# A nanobody at the surface of uracil-DNA glycosylase

A leucine sat on a loop of the target, flanked by a proline and two serines, offering a hydrophobic handhold in a largely polar site. That target was uracil-DNA glycosylase from an Actinomycetes bacterium, the repair enzyme that removes uracil from DNA.

Its sequence: MLFSSMHQSWQELLEPARELLAEIENQLVFDSEITPTKPSIMRAFEQPVDSIKVLVIGQDPYPTFGVACGLAFAVAASHKLPQSLKNLMKELAFDIPSATNQGDLVRWGGQGVMLLNSALTTQVAKPGSHAKIWAGFTKLVIEALDKKLSGNLVCLSLGEHAKKLSTAITLGEVIQATHPSPLSANRGFFGSKIYSRVNQALVTKSIAPIDWSC

The starting nanobody: QVQLVESGGGLAKPGGSLRLSCVATGTISADDEVGWYRQAPGKDRELVAEILIGGDISYADSVKGRFTISRDDAKNAVYLQMSDLKSEDTAVYYCNIFLNDSDSDDEEDNHYWGQGTRVTVSS

Predicted structure:
Amino acid sequence: MLFSSMHQSWQELLEPARELLAEIENQLVFDSEITPTKPSIMRAFEQPVDSIKVLVIGQDPYPTFGVACGLAFAVAASHKLPQSLKNLMKELAFDIPSATNQGDLVRWGGQGVMLLNSALTTQVAKPGSHAKIWAGFTKLVIEALDKKLSGNLVCLSLGEHAKKLSTAITLGEVIQATHPSPLSANRGFFGSKIYSRVNQALVTKSIAPIDWSC
Amino acid sequence: QVQLVESGGGLAKPGGSLRLSCVATGTISADDEVGWYRQAPGKDRELVAEILIGGDISYADSVKGRFTISRDDAKNAVYLQMSDLKSEDTAVYYCNIFLNDSDSDDEEDNHYWGQGTRVTVSS
Repeated sequence: MLFSSMHQSWQELLEPARELLAEIENQLVFDSEITPTKPSIMRAFEQPVDSIKVLVIGQDPYPTFGVACGLAFAVAASHKLPQSLKNLMKELAFDIPSATNQGDLVRWGGQGVMLLNSALTTQVAKPGSHAKIWAGFTKLVIEALDKKLSGNLVCLSLGEHAKKLSTAITLGEVIQATHPSPLSANRGFFGSKIYSRVNQALVTKSIAPIDWSC
Repeated sequence: QVQLVESGGGLAKPGGSLRLSCVATGTISADDEVGWYRQAPGKDRELVAEILIGGDISYADSVKGRFTISRDDAKNAVYLQMSDLKSEDTAVYYCNIFLNDSDSDDEEDNHYWGQGTRVTVSS
């Protein structure tokens, strides 16, 4: 059950969405044509709600089988980094030269960074195929998180999709930048210093900054 | 190596429509990123529309609501549906693809451009 795979604090917070998630689960076929695999679908919800400081919004899991790991932008262990993730690492090296930048974004989860796709699954080779199924649930998640943390949340919004979805954040702070894709990164992502900007916003809220080393 | 062949350009009147197609000779993975750019005489090449990894779609402000980008990976094709055409849309339109699943680590080796298709909008 997808609902019971979440951390207990998420199950408590999202109890009003239990039936919605069950309806979504009933629409899914858990085979080799869905990504990520079932154990990884709710991975972003495996840490306590109260540990979260930063929300990073993605759109779809990587649609090639074996690449997605349940966390936005992150890839499965030992997978070659896509260019968007390399560009995130280039900006990290520029923004915070002392940070390690190997691209292991799982380490960000331990720092309170939630890497949430707006669609938690997609059909292999068919990006966007589950966007409609997930849209209501992931909006409820973002709204619930924003309210639960009472504005002690920083949302990092990269690209047009994240920009639209981040309008659900009404108490927290939203930091926007261009998407790190090789097609868009030269139009405002490089030089944006998103990592230090997030940390400054956290410090202004009296929240300990993120150690972005990965 | 991937080669891109654009088609569907031509002459249109203001308010008209055109559909541009771009067909790749190699396989396009769903993880690859696709886009359309245009270059008017005497101007720099500018983004028109793109589909990024993870499905993020963006449009230049000047074409929002009038143009639609789409892709069909089974046909190795990228499309640009242009509606409500204006004289300022006159340009050579270029298809661009970035291959994420390439053996090369050099970013420049993974960008591919077509030869372009001309769109002229005049009364």

Every structure here was predicted by computer, and every outcome came from scoring the modelled interface, with nothing measured. Each round edited the best design so far, which I'll call the parent. Residues were numbered sequentially along each chain, without an antibody scheme, making our leucine the target's L183.

## Across the three binding loops

Round 1 combined G35W in CDR1 with L52Y and G54A in CDR2. The binder's G35 had grazed target L183, its L52 had rested against target H179, S181 and L183, and its G54 had shared a backbone hydrogen bond with target D60.

The variant was far inferior by the score, with no reliable placement on the target. All three edits added bulk, so crowding was plausible, but none could be singled out.

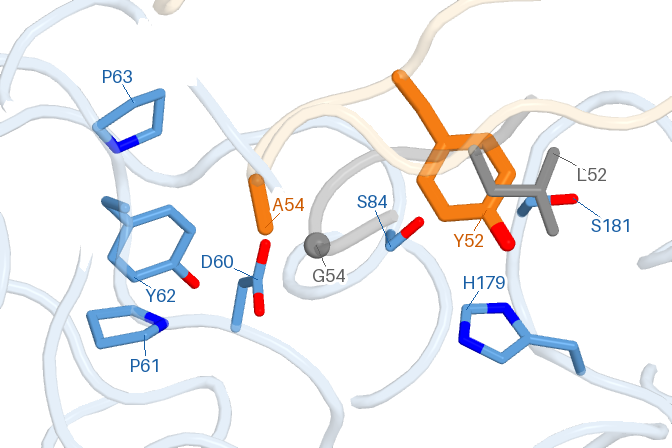
Binder edits L52Y and G54A near target D60, Y62, H179 and S181, with old side chains gray, new ones orange and target residues blue. Throughout, dashed lines are the polar contacts of just the one model drawn; a bond that most other predictions lack is treated as absent in the text.

Round 2 tried I51E in CDR2 with F98V and D103L in CDR3. The binder's F98 had lain against target Q83 and P182, while I51 and D103 had only brushed target L183 and K80, respectively.

These edits were predicted to be strongly deleterious, and the binding pose became uncertain. Losing an aromatic ring against proline might have mattered, as might putting a charge at a position that usually faces the nanobody's core.

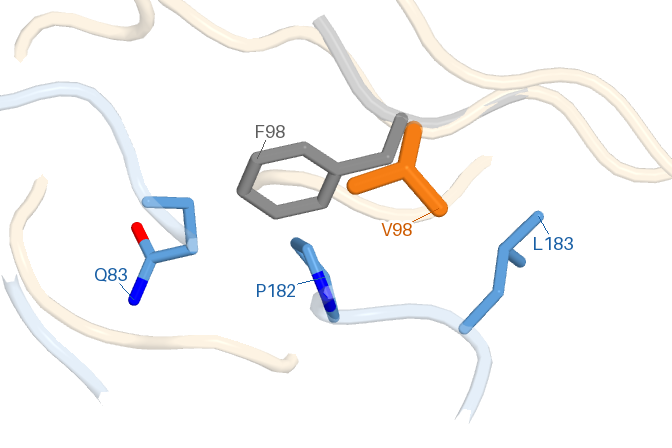
F98V beside target Q83, P182 and L183.

Round 3 altered three of the binder's acidic residues, through D31N and E33D in CDR1 and D56S in CDR2. D31 had hydrogen-bonded to target T64 and touched P63; E33 had bonded to target S181 and touched P182 and L183. D56 had made hydrogen bonds with target Q59 and the backbone of E160 and H161.

By the score, the result was far inferior, and it gave no trustworthy complex. Shortening or neutralizing carboxylates could have upset several hydrogen bonds at once.

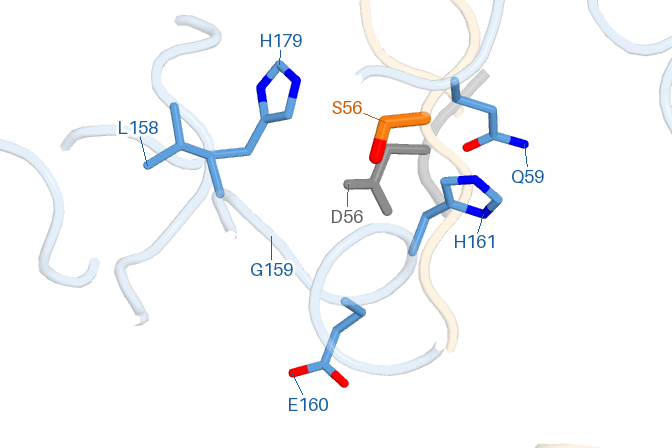
D56S among target Q59, E160, H161 and H179.

Round 4 brought together G54N in CDR2 and S102E and E107D in CDR3. The backbones of binder G54 and S102 had bonded to target D60 and K80, respectively. Binder E107 had leaned on target Q83 and formed a salt bridge with K90.

This set was predicted to be severely deleterious, leaving no dependable pose. Perhaps aspartate fell short of the lysine, or asparagine fitted poorly where glycine had been. The starting design remained the parent.

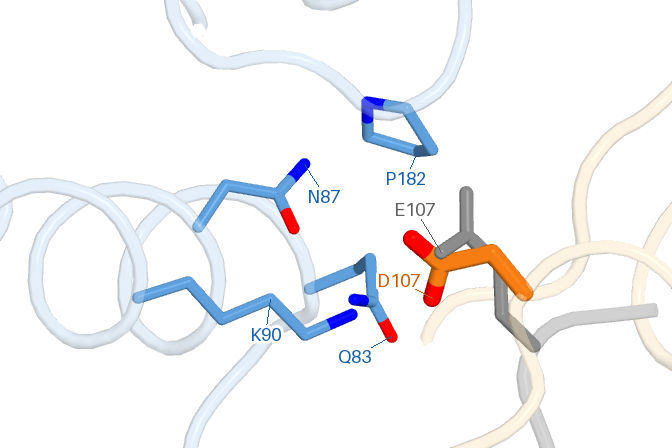
E107D, laid onto the parent's pose, near target Q83, N87 and K90.

## Along CDR3

Round 5 made a single edit, L99D, at a binder position that had no consistent contact with the target.

It was superior by the score and became the parent. The aspartate made no lasting contact either, but the interface shifted. Binder E50 gained a hydrogen bond to target S181, and framework residue L47 settled against target L183 and S184. Meanwhile, CDR1 gave up contacts with target P63, P127 and L183. The benefit therefore looked indirect, possibly a reseating of the nanobody around the leucine loop.

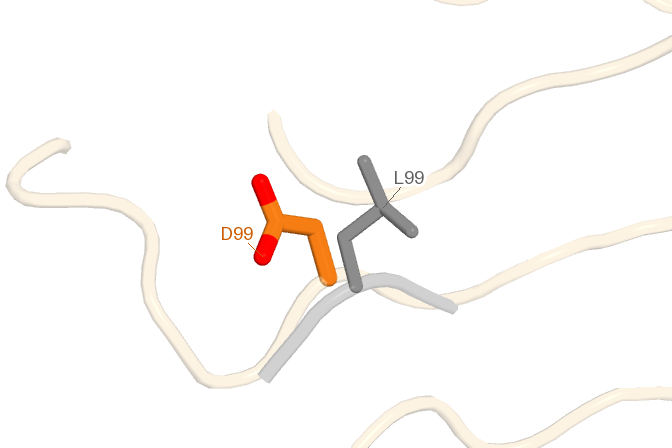
L99D, with no target residue close enough to draw.

In round 6 the edit was S104G, removing a side chain at a position that had only skimmed target K80.

The variant proved far inferior by the score. The glycine grazed target K86, and three interactions disappeared: binder E50 with target S181, binder S102 with target K80, and the salt bridge from binder E107 to target K90. Glycine's extra backbone freedom may have unsettled CDR3.

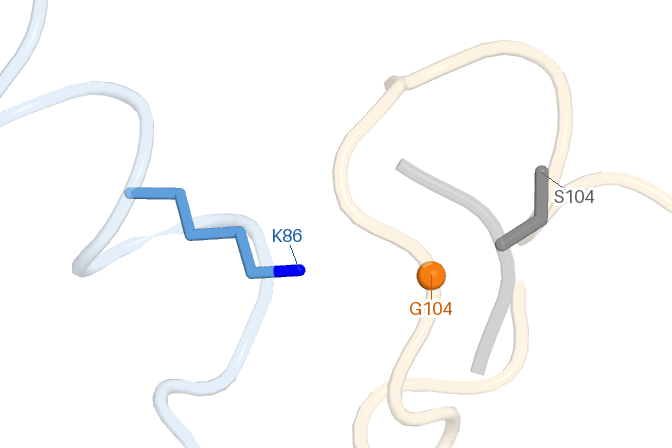
S104G near target K86.

Round 7 introduced D101G, where the binder's aspartate had been in faint contact with target K80.

This edit was predicted to be deleterious. The glycine held no regular contact, binder N100 left target P82, and binder E50 lost its bond to target S181. New contacts with target P63 and H161 did not compensate. Here too, the side chain had probably helped shape the loop.

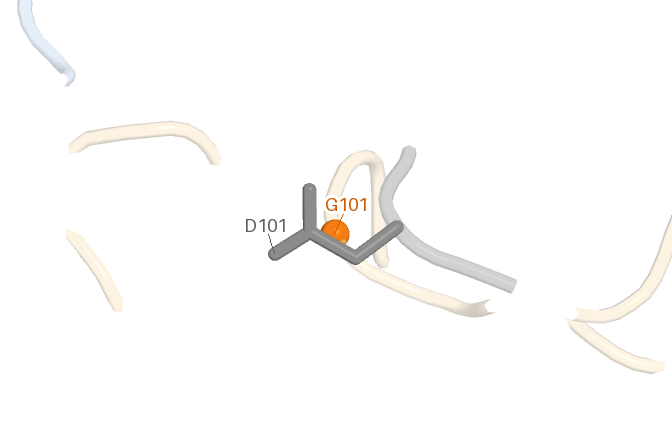
D101G, with no target residue within drawing range.

## CDR2 and the edges of the site

Round 8 tested I57T, a smaller, more polar side chain at a CDR2 position with no sustained target contact.

It was predicted to be beneficial and was carried forward. Threonine did not engage the target either, and nothing changed elsewhere, so the contacts left this gain unexplained.

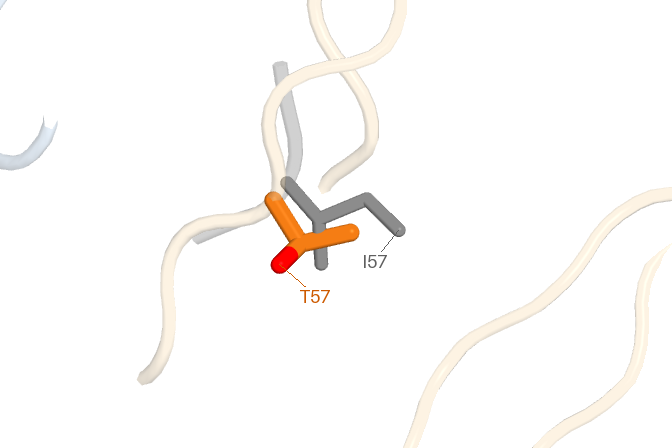
I57T, with no target residue near enough to show.

Round 9 made one edit in each loop: A30I, S58E and D103E. Binder A30 had sat against target P63 and A125, while S58 and D103 had lightly touched target E160 and K80, respectively.

The combination was superior by the score, and all three edits entered the parent. I30 kept alanine's partners, and E103 still only brushed target K80. Binder E58, however, now lay along target G159 and E160 and hydrogen-bonded to the latter's backbone. Its longer reach could have helped, as could isoleucine's larger nonpolar surface, but no variant separated them.

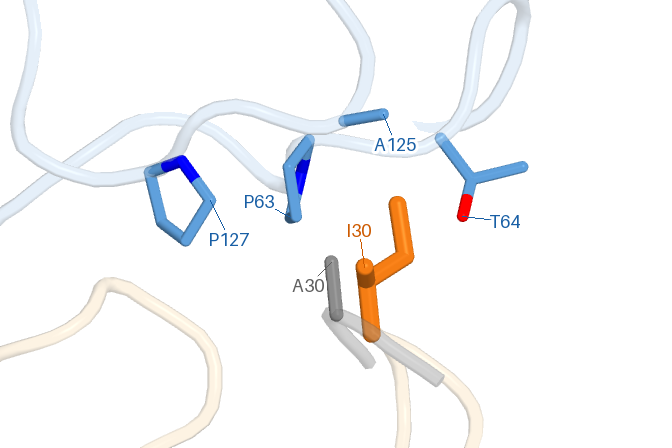
A30I beside target P63, T64, A125 and P127.

Round 10 turned to L52W. In this parent, the binder's leucine had nestled against target Q59 and H179.

The edit was predicted to be strongly deleterious. Tryptophan actually reached more of the target, meeting Y62, F73, S84 and H179. But binder D56 lost its contact with target H161, and binder E58 came close to the like charge of target E160. The large ring seemed to win its contacts by displacing the rest of CDR2.

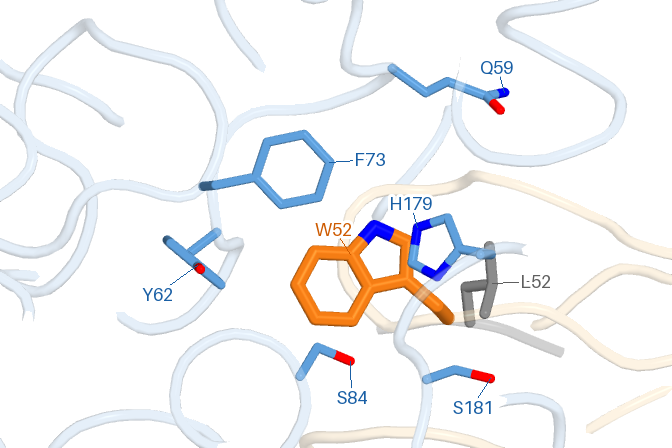
L52W among target Y62, F73, S84 and H179.

## Where CDR3 met the target's K80

Round 11 removed a hydroxyl with S102A. The binder's serine had hydrogen-bonded to target K80 through its backbone.

The change was predicted to be neutral, and the parent stayed. Alanine kept the same backbone bond, suggesting that the hydroxyl contributed little.

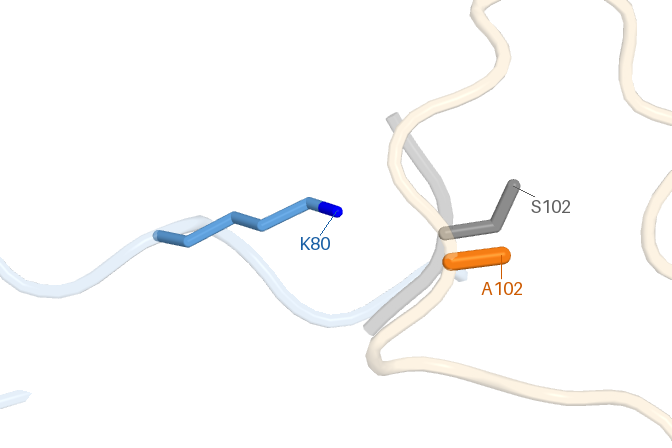
S102A next to target K80.

Round 12 gave that same K80-bonded serine a branched replacement, S102T.

By the score, it was about level with the parent and was not kept. Threonine only grazed target K80, and binder L47 lost touch with target R187, so neither contact appeared decisive.

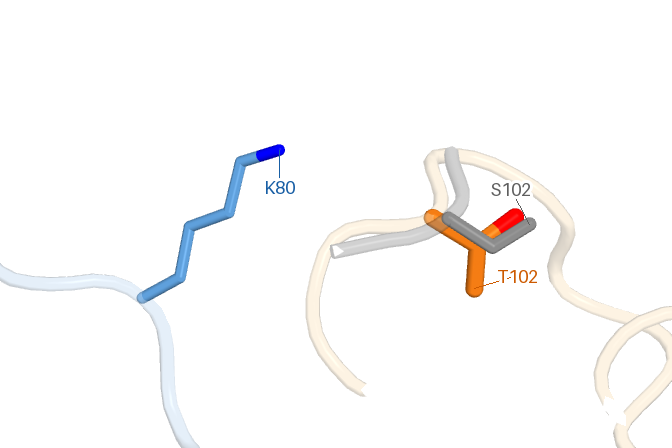
S102T alongside target K80.

In round 13, S102E placed a negative charge where the serine's backbone had met the lysine.

Again the prediction was neutral, and serine stayed. Glutamate brushed target K80 without forming a salt bridge, while binder G54 gained a backbone bond to target G128. This tolerance pointed toward G54N or E107D as the trouble in round 4, although the parent had changed since then.

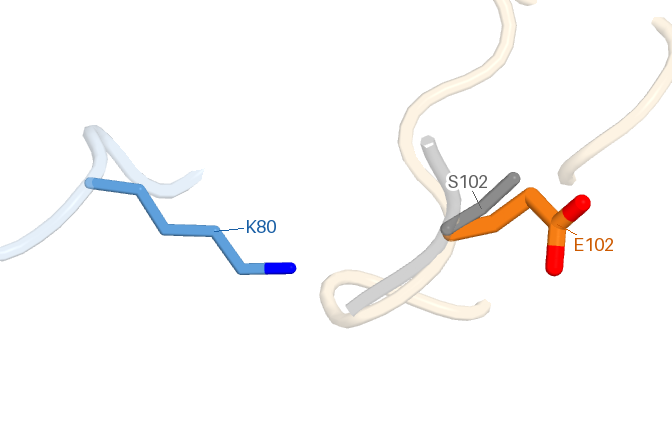
S102E with target K80.

## CDR2 against the target's loops

Round 14 tried E50V. The binder's glutamate had hydrogen-bonded to target S181 and S184 while resting against L183.

Valine was inferior by the score. It preserved the leucine contact but could bond to neither serine, and a new bond from binder E33 to target S181 did not make up the difference. Hydrophobic contact alone apparently supplied only part of what this loop favored.

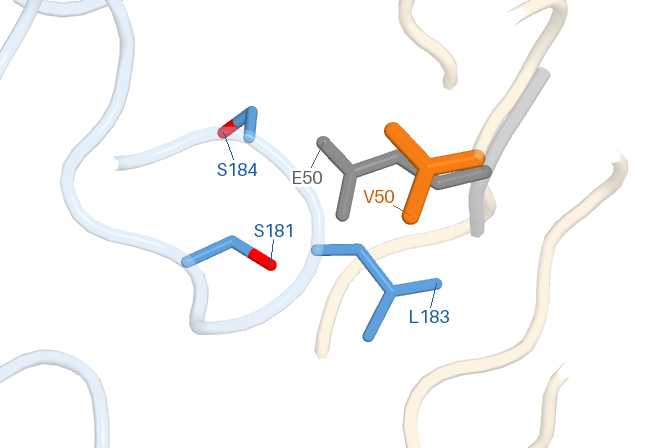
E50V facing target S181, L183 and S184.

Round 15 used L52F to replace the binder leucine that had lain against target Q59 and H179.

It was predicted to be deleterious, though less so than tryptophan. Phenylalanine kept both partners and added target S181, which also gained a bond from binder E33. Those contacts did not explain the decline, but the trend suggested a space better shaped for leucine than for a rigid ring.

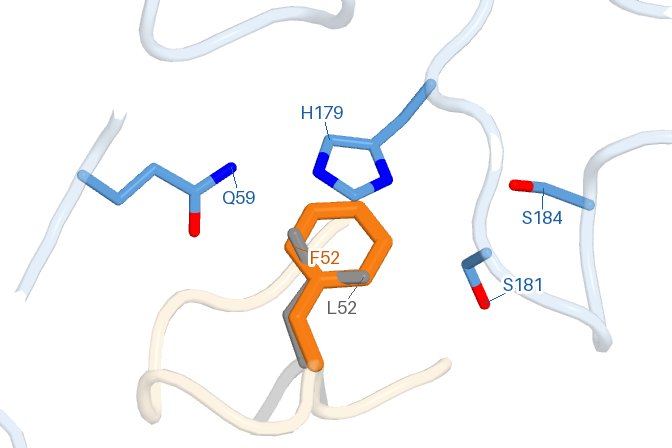
L52F near target Q59, H179 and S181.

Round 16 made E50M, exchanging the glutamate that had bridged target S181 and S184 for an uncharged side chain of similar length.

The variant was far inferior by the score and could not be placed with confidence. Like valine, methionine lacked the carboxylate; being longer, it might also have pushed a nonpolar tip against the serines.

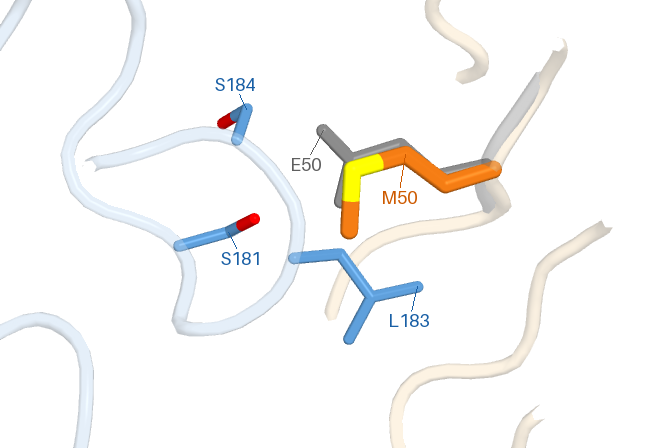
E50M, laid onto the parent's pose, by target S181, L183 and S184.

Round 17 introduced G54K, where the binder's glycine had made glancing contact with target D60, P127 and G128.

This was predicted to be highly deleterious, and no convincing pose emerged. Every variant replacing this glycine had fared similarly, although only lysine was tested alone. The turn probably needed glycine's small size or its unusual backbone angles.

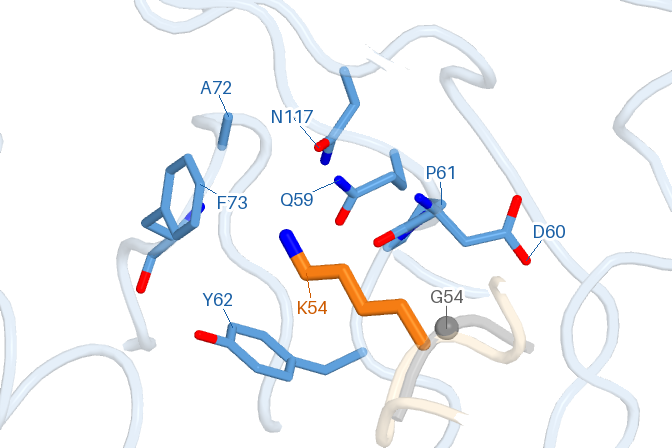
G54K, laid onto the parent's pose, among target Q59, D60, Y62 and F73.

## The whole interface

The best design was the one from round 9, carrying A30I, I57T, S58E, L99D and D103E. It was far superior to the start by the score, and its interface was predicted with confidence.

Its sequence: QVQLVESGGGLAKPGGSLRLSCVATGTISIDDEVGWYRQAPGKDRELVAEILIGGDTEYADSVKGRFTISRDDAKNAVYLQMSDLKSEDTAVYYCNIFDNDSESDDEEDNHYWGQGTRVTVSS

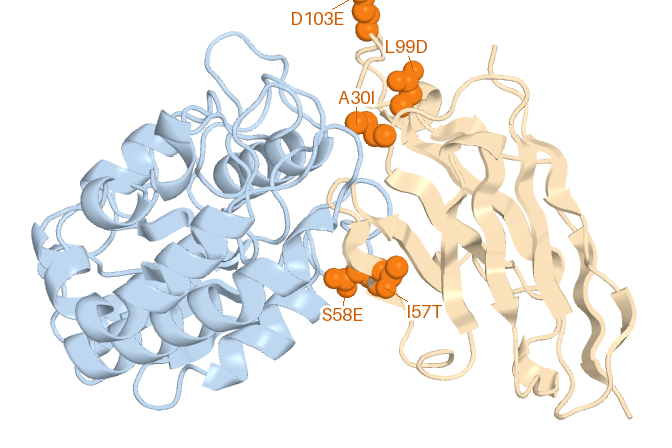
The final complex, with the target pale blue, the binder pale orange and side chains that differ from the start as orange spheres.

So what did this target want? The predictions favored a binder that surrounded target L183 with L47 and Y37 while bonding to the neighboring serines through a glutamate at 50. In the best model, binder F98 and H111 set rings against target P182, binder I30 and I53 covered target P63, and binder E107 and K64 formed salt bridges with target K90 and E160. Away from direct contact, the predictions preferred aspartate at binder position 99 and threonine at 57, while I30, E58 and E103 earned support only as a group.

The predictions also favored keeping the binder's leucine at 52 and glycine at 54, while leaving some freedom at 102. What they argued against was an aromatic ring at 52, a nonpolar side chain at 50, and glycine at 101 or 104 in CDR3.